Substitutions in an antibody Fv against a Pseudomonas toxin

The target is a RelE/ParE family toxin from a Pseudomonas type II toxin-antitoxin system: MRTIALTEKARSDLLSIHEYYVANAGPKVAAGIILHLLEKLDPLTIFSSMGRPALRPGVRELVFVRYPFLALYRINDQEIQVIRIRHQRNA

The starting Fv has heavy (HC) and light (LC) chains, each numbered sequentially: VH: EVQLVESGGGLVQPGGSLRLSCAASGFTLSDHIMHWVRQAPGKGLEWVASILTFLGLTSYADSVKGRFTISADTSKNTAYLQMNSLRAEDTAVYYCARNIDGSLWVINLRAMRYWGQGTLVTVSS VL: DIQMTQSPSSLSASVGDRVTITCRASQSISSNYLAWYQQKPGKAPKLLIYSASTLQSGVPSRFSGSRSGTDFTLTISSLQPEDFATYYCQQGESLLTFTFGQGTKVELK

Co-folded model of the target and the binder:
């Protein structure tokens, strides 16, 4: 079973998403969205290929159902490396 | 070696305030969730508060909401519990705790692997 | 609010006995978010099991966890002298919000 690792860019993406929703929906809603996105990454530790191939070779994307985001990630021997968490319109 | 050391407990009158500290070593707070859990004499464990450090996201038990504040200072690698408007029922040993290491980091945030030895808070006239 | 009700509140047992402790959730929760702890007098709790059935490193294999519906069970297959303690379940279905069961004291008969 692989671990999940967030790159510094993926952490920064989550902070930016959080700040956006604090401003637009309040801190309680913003926290709920971030925690939901983090929770939806856990299945990748078991089902690493459940995302779809991204345009860049070796990169996959997991599309979140409830919110308009996706996670870009790569799979290596030891971990699922989440590279970015982007709004779907910016992918 | 992961270690957590609580301090700041003591005797305080009802309505008073106390700040507990949880000094961490062997890891960096910024990558983890920190918890406060208390145990009244002869009673069971009660979760008090948690902080997901890198986002500053906090949560509190209903019994302490509005009176207690959890925080973290990553420059000192220390978590805090500010306790205001203390009541007799807040008398307890207070533990700090941290999440599991491992492959399922979001799941690991929900179990408390590392614990300090606790600090006693007594709220009495 | 998810309540965790442990049964029994206490039990008496002999070394070598099979011991079973049950924790019932007030609503369905994921097995991924249930943990078991052991606590001896004057000591901090010690994590035994997470994700309902995964043993924490260094925990003896006589400890096991299982689930049936909303009932979660901790089993000690052959009780040892060091196992006399109080045991707690804990749920974390909503990240950052947690509930402990009231505890089960296991005493020497």
């Amino acid at each position: 079973m692989r671990t999940i690792a967030l790159t510094e860019k993926a952490r920064s993406d989550l902070l930016s998403i959080h700040e956006y929703y604090v401003a637009n929906a309040g801190p309680k809603v913003a926290a709920g969205i971030i925690l939901h996105l983090l929770e939806k990454l856990d299945p990748l530790t078991i089902f690493s290929s459940m995302g779809r191939p991204a345009l860049r070779p070796g990169v996959r994307e997991l599309v979140f159902v409830r919110y308009p985001f996706l996670a870009l990630y790569r799979i290596n021997d030891q971990e699922i490396q989440v590279i970015r968490i982007r709004h779907q319109r910016n992918a | 070696e992961v270690q957590l050391v609580e301090s700041g407990g003591g005797l305080v009158q009802p309505g008073g305030s106390l700040r507990l500290s949880c000094a961490a070593s062997g890891f960096t707070l910024s990558d983890h969730i920190m918890h406060w859990v208390r145990q009244a004499p002869g009673k069971g464990l009660e979760w008090v508060a948690s902080i997901l450090t890198f986002l500053g996201l906090t949560s509190y038990a209903d019994s302490v909401k509005g009176r207690f504040t959890i925080s973290a200072d990553t420059s000192k690698n220390t978590a805090y519990l500010q306790m205001n408007s203390l009541r007799a029922e807040d008398t307890a040993v207070y533990y700090c705790a941290r999440n599991i290491d491992g492959s399922l980091w979001v799941i690991n945030l929900r179990a408390m692997r590392y614990w300090g030895q606790g600090t006693l808070v007594t709220v009495s006239s | 609010d998810i309540q965790m009700t442990q049964s029994p509140s206490s039990l008496s047992a002999s070394v070598g006995d099979r011991v079973t402790i049950t924790c019932r959730a007030s609503q369905s929760i994921s097995s991924n978010y249930l943990a078991w702890y052991q606590q001896k007098p004057g000591k901090a709790p010690k994590l035994l099991i997470y994700s309902a059935s995964t043993l924490q490193s260094g925990v003896p294999s006589r400890f096991s966890g299982s689930r049936s519906g909303t009932d979660f069970t901790l089993t000690i297959s052959s009780l040892q002298p060091e196992d006399f303690a109080t045991y707690y379940c804990q749920q974390g279905e909503s990240l950052l919000t947690f509930t402990f069961g009231q505890g089960t004291k296991v005493e020497l008969k």

All structures and binding outcomes here are computed predictions, not measurements.

Trial 1. HC R113, in CDR-H3, has no stable contact with the target. What does R113→G do?

Result: Computed binding is essentially unchanged, and the starting design remains the parent sequence. Glycine makes no contact either, so this side chain seems dispensable.

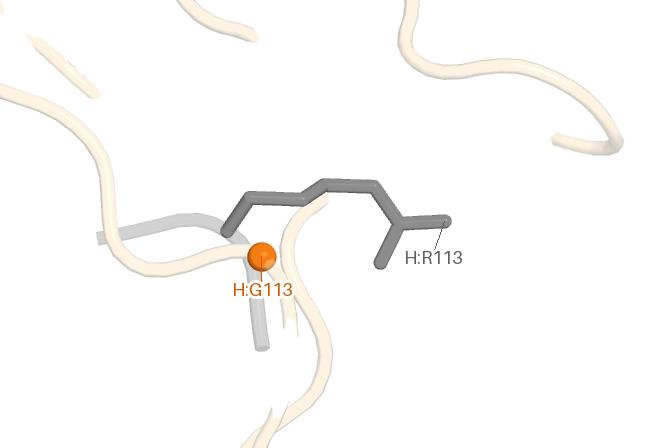
HC R113→G, with no target residue near enough to draw; close-ups show old side chains in gray, new ones in orange and target residues in blue. Throughout, dashed lines are the polar contacts of just the one model drawn; some don't hold up in repeat predictions, and the text doesn't count them.

Trial 2. HC L104, also in CDR-H3, makes no lasting contact. What happens with L104→D?

Result: The variant scores far below the parent and is dropped. It cannot be placed reliably on the target. Lost contacts do not explain this, though a negative charge may be unwelcome here.

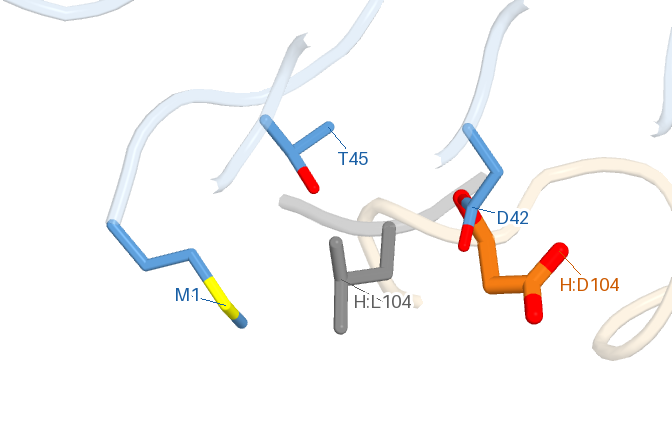
HC L104→D, with target M1, D42 and T45.

Trial 3. HC L57, in CDR-H2, rests against target helix residues H18, A31 and L35. How does L57→D fare?

Result: It is predicted to bind more weakly, with an uncertain position on the target, and is discarded. Burying a carboxylate against this largely nonpolar patch probably costs more than it returns.

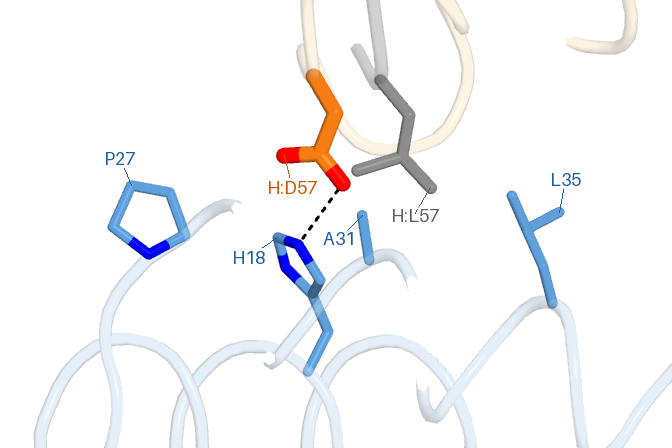
HC L57→D, with target H18, P27, A31 and L35.

Trial 4. HC L55, in the same loop, touches target L15 and I34. What follows from L55→G?

Result: Computed binding goes down, so leucine stays. No dependable binding geometry emerges. Glycine likely removes useful hydrophobic contact and may loosen the loop.

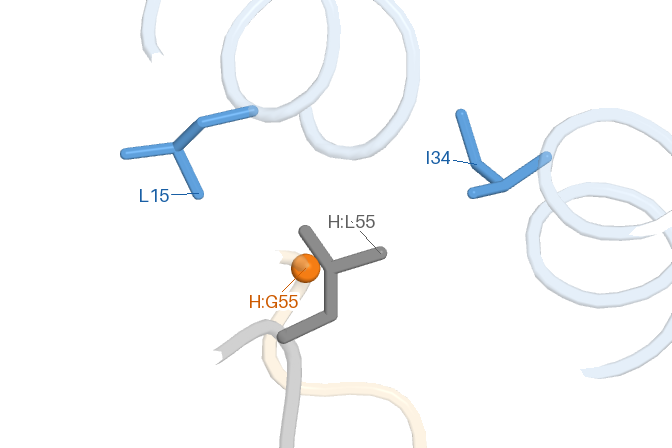
HC L55→G, with target L15 and I34.

Trial 5. HC I107 in CDR-H3 lies against target D42, and LC L96 in CDR-L3 against target L35. What do HC I107→W and LC L96→P do together?

Result: The pair scores below the parent, and neither is kept. The modelled complex is too uncertain to assign contacts. Tryptophan's bulk or proline's backbone constraint could be responsible.

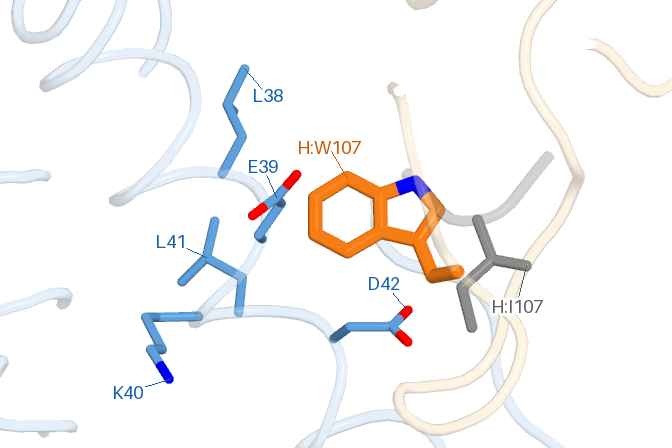
HC I107→W, with target L38, E39, K40, L41 and D42.

Trial 6. HC H32, in CDR-H1, has no regular partner on the target. What is the effect of H32→Y?

Result: Computed binding goes up, and this becomes the parent sequence. The tyrosine makes no stable contact itself, but the Fv shifts. HC W105 gains a backbone-to-backbone hydrogen bond with target L6, HC S103 hydrogen-bonds to target E79, and HC V106 leaves target L38 for T3. HC L55 loses target I34. The benefit appears indirect, perhaps from seating CDR-H3 along the target's first strand.

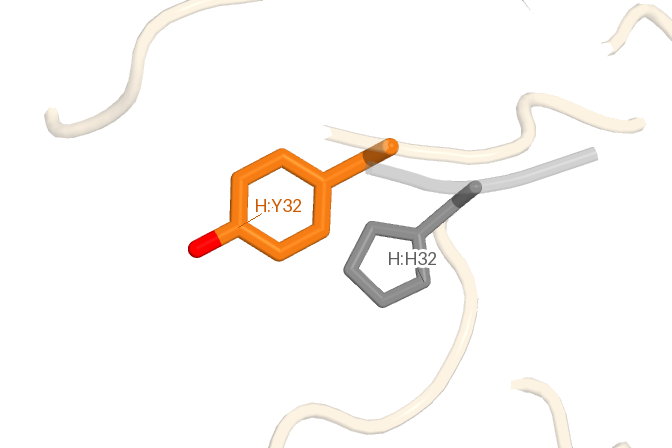
HC H32→Y, with no target residue near enough to draw.

Trial 7. In CDR-H3, HC D101 has no steady contact, while HC V106 touches target T3. How do D101→N and V106→T perform together?

Result: The variant is predicted to bind more tightly, and both substitutions enter the parent sequence. HC N101 still has no partner, HC T106 keeps target T3, and HC F54 gains target L15. Removing a charge might help, as might pairing strand-friendly threonine with a polar neighbor, but their effects cannot be separated.

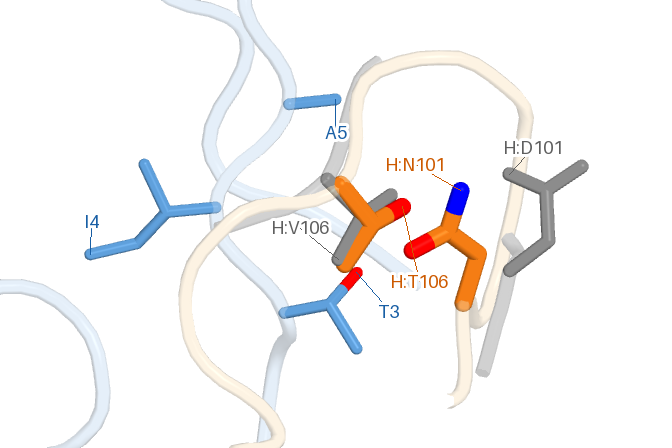
HC V106→T and D101→N, with target T3, I4 and A5.

Trial 8. HC W105, in CDR-H3, shares a backbone hydrogen bond with target L6 and leans on target R11. What does W105→F change?

Result: It scores above the parent and replaces it. Phenylalanine keeps both interactions and also nestles against L6. HC L104 gains target A5 and Q81, and HC I107 gains target L41, while HC F54 loses target L15 and LC L95 loses target L35. The smaller ring plausibly lets the loop settle closer to the strand.

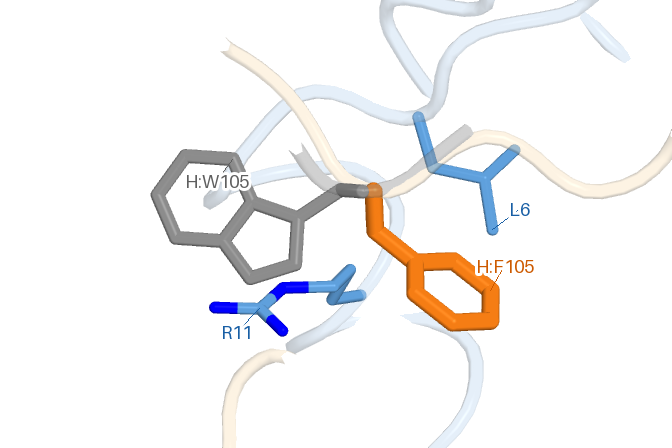
HC W105→F, with target L6 and R11.

Trial 9. HC I107 now shares a backbone hydrogen bond with target I4 and sits among target I4, L6, L38 and L41. What about I107→L?

Result: Computed binding holds about level, and the parent stays. Leucine preserves everything except the L41 contact, suggesting that this hydrophobic pocket accepts either isomer.

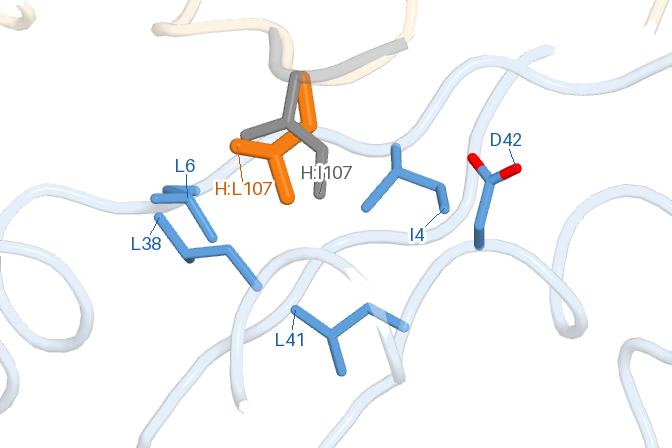
HC I107→L, with target I4, L6, L38, L41 and D42.

Trial 10. HC L109 in CDR-H3 touches target T3. LC Y33 in CDR-L1 lies against target D42 and hydrogen-bonds to it. How do HC L109→F and LC Y33→T fare?

Result: Computed binding goes down sharply, and both are rejected. HC F109 retains target T3, but LC T33 has no stable contact, and HC F54 loses target L14. Threonine is probably too short to reach D42, although the phenylalanine may share the blame.

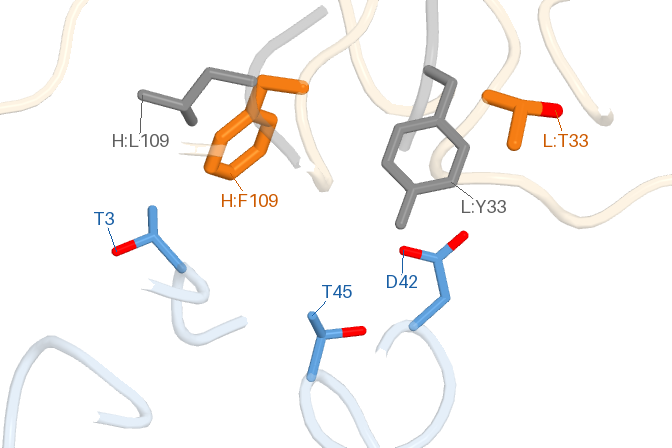
HC L109→F and LC Y33→T, with target T3, D42 and T45.

Trial 11. HC L55 now contacts target L15 and H18. What happens with L55→F?

Result: This variant is predicted to bind much more weakly and is set aside. The ring touches target L14, L15 and I34. HC F54 gains target L15 and LC L95 regains target L35, but HC F54 loses target L14, HC L57 loses target H18, and HC S30 loses its backbone hydrogen bond to target R11. The larger side chain seems to displace its neighbors. Together with the glycine result, this suggests that leucine's size suits the site.

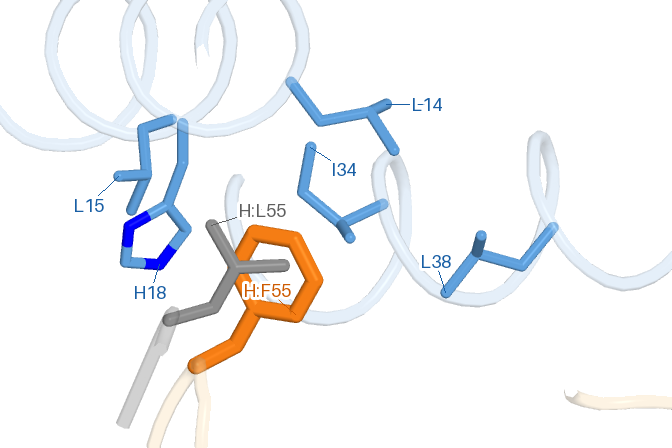
HC L55→F, with target L14, L15, H18, I34 and L38.

Trial 12. HC L104 now meets target A5 and Q81, while LC A52 in CDR-L2 has no stable contact. What do HC L104→P and LC A52→V do?

Result: The pair scores about even with the parent and is not adopted. HC P104 keeps only target A5, LC V52 has no partner, and LC L95 regains target L35. Position 104 appears to tolerate another nonpolar residue, unlike the earlier aspartate.

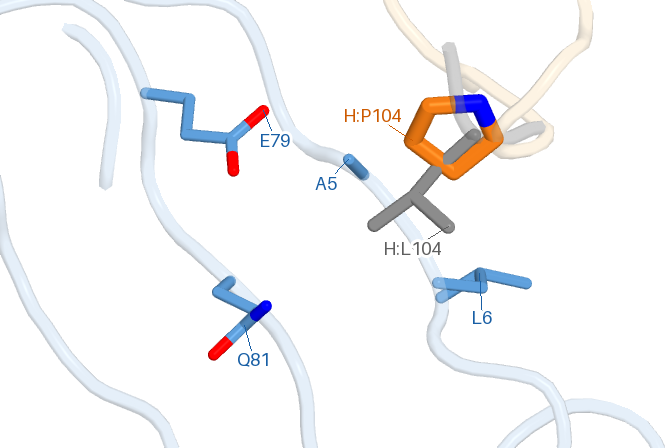
HC L104→P, with target A5, L6, E79 and Q81.

Trial 13. HC F54 in CDR-H2 rests on target R11 and L14, and HC T106 touches target T3. How does combining F54→V with T106→Y turn out?

Result: It scores far below the parent, which is retained. No trustworthy placement is found. Valine may leave a gap where the ring was, or tyrosine may crowd the strand.

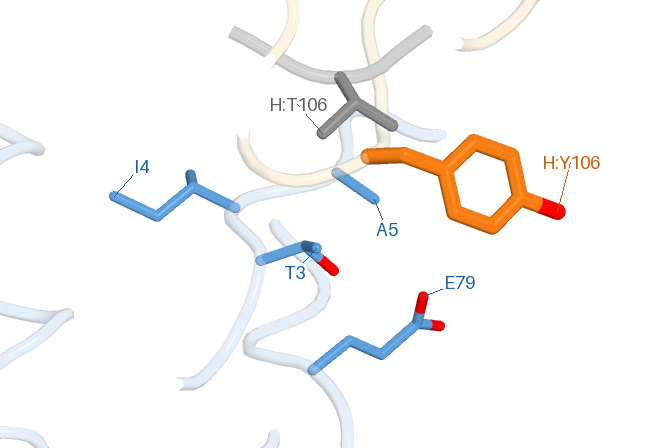
HC T106→Y laid onto the parent's pose, with target T3, I4, A5 and E79.

Trial 14. With HC F54 still against target R11 and L14, what does F54→Y do alone?

Result: Computed binding goes down steeply, so phenylalanine stays. Tyrosine keeps R11 but loses L14. HC L104 loses target Q81 and HC I107 loses target L6, though LC L95 regains target L35. The added hydroxyl probably fits poorly beside the nonpolar L14.

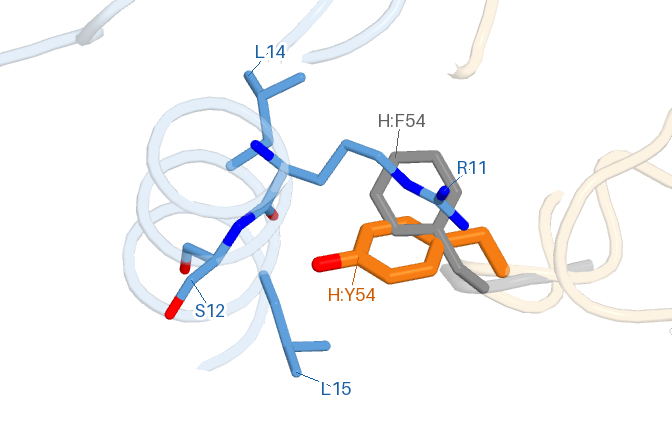
HC F54→Y, with target R11, S12, L14 and L15.

Trial 15. HC L52 in CDR-H2 only grazes target L38, and LC Y33 hydrogen-bonds to target D42. What comes of HC L52→H with LC Y33→L?

Result: The variant is predicted to bind far more weakly and is dropped. Its position on the target is unresolved. Leucine cannot supply the tyrosine's hydrogen bond, and histidine brings polarity near L38, so either could contribute.

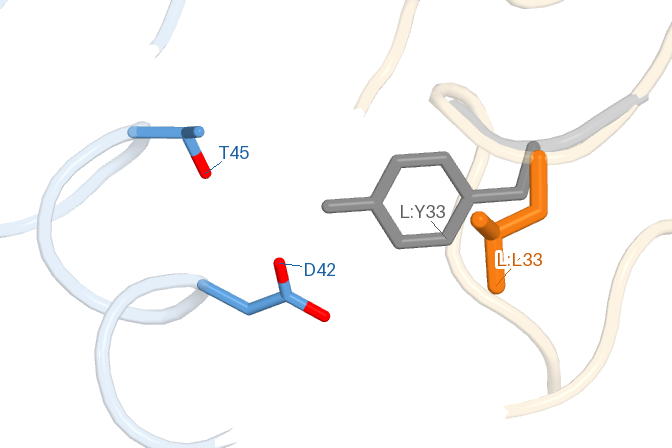
LC Y33→L laid onto the parent's pose, with target D42 and T45.

Trial 16. HC F54 contacts target R11 and L14, and LC Y33 engages target D42. How do HC F54→H and LC Y33→F compare with the parent?

Result: They score far below it and are not kept. HC H54 touches target R11 and hydrogen-bonds to its backbone and side chain, but loses L14. LC F33 touches target D42 without a hydrogen bond. LC N32 gains a hydrogen bond to target T45 and LC L95 regains target L35, while HC L55 loses target H18. The new bonds apparently fail to offset the losses, though neither substitution is isolated.

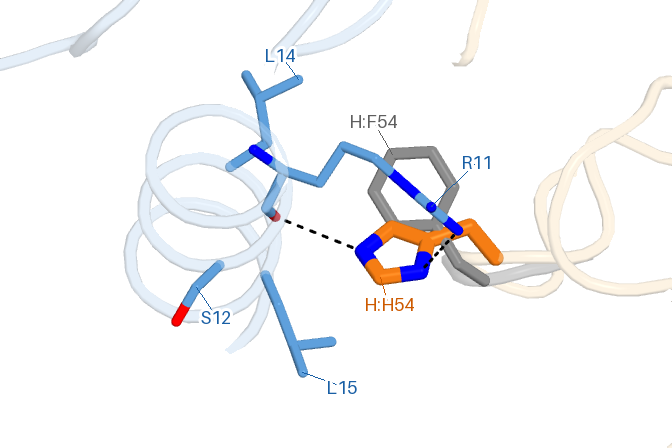
HC F54→H, with target R11, S12, L14 and L15.

The best design is the parent sequence from trial 8, carrying HC H32→Y, D101→N, W105→F and V106→T. It scores far above the start, with a confidently modelled interface: VH: EVQLVESGGGLVQPGGSLRLSCAASGFTLSDYIMHWVRQAPGKGLEWVASILTFLGLTSYADSVKGRFTISADTSKNTAYLQMNSLRAEDTAVYYCARNINGSLFTINLRAMRYWGQGTLVTVSS VL: DIQMTQSPSSLSASVGDRVTITCRASQSISSNYLAWYQQKPGKAPKLLIYSASTLQSGVPSRFSGSRSGTDFTLTISSLQPEDFATYYCQQGESLLTFTFGQGTKVELK

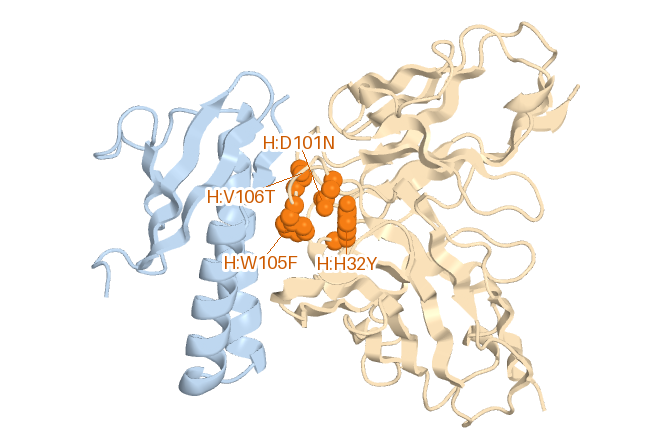
The final complex, with the target pale blue, the binder pale orange and side chains that differ from the start as orange spheres.

For this target, the predictions favor a CDR-H3 that runs along the first strand, with HC F105 and I107 forming backbone hydrogen bonds to target L6 and I4, and HC N108 bonding to the backbone of target R2 and I4. Phenylalanine is preferred over tryptophan at HC 105, and isoleucine or leucine suits HC 107. Tyrosine at HC 32 seems to help indirectly, and HC N101 and T106 are favored as a pair.

On the target's helices, the predictions favor hydrophobic side chains of matched size: phenylalanine at HC 54 against target R11 and L14, and leucines at HC 55 and 57 against target L15, H18, A31, I34 and L35. LC L95 and L96 cover target L38 and L35. Polar contacts flank this core, with HC S30 and D31 engaging target R11, and HC R110 and LC Y33 engaging target D42.

The predictions disfavor aspartate at HC 57 or 104, glycine or phenylalanine at HC 55, and tyrosine at HC 54. Replacing LC Y33 also looks risky, although it was only ever changed alongside another residue.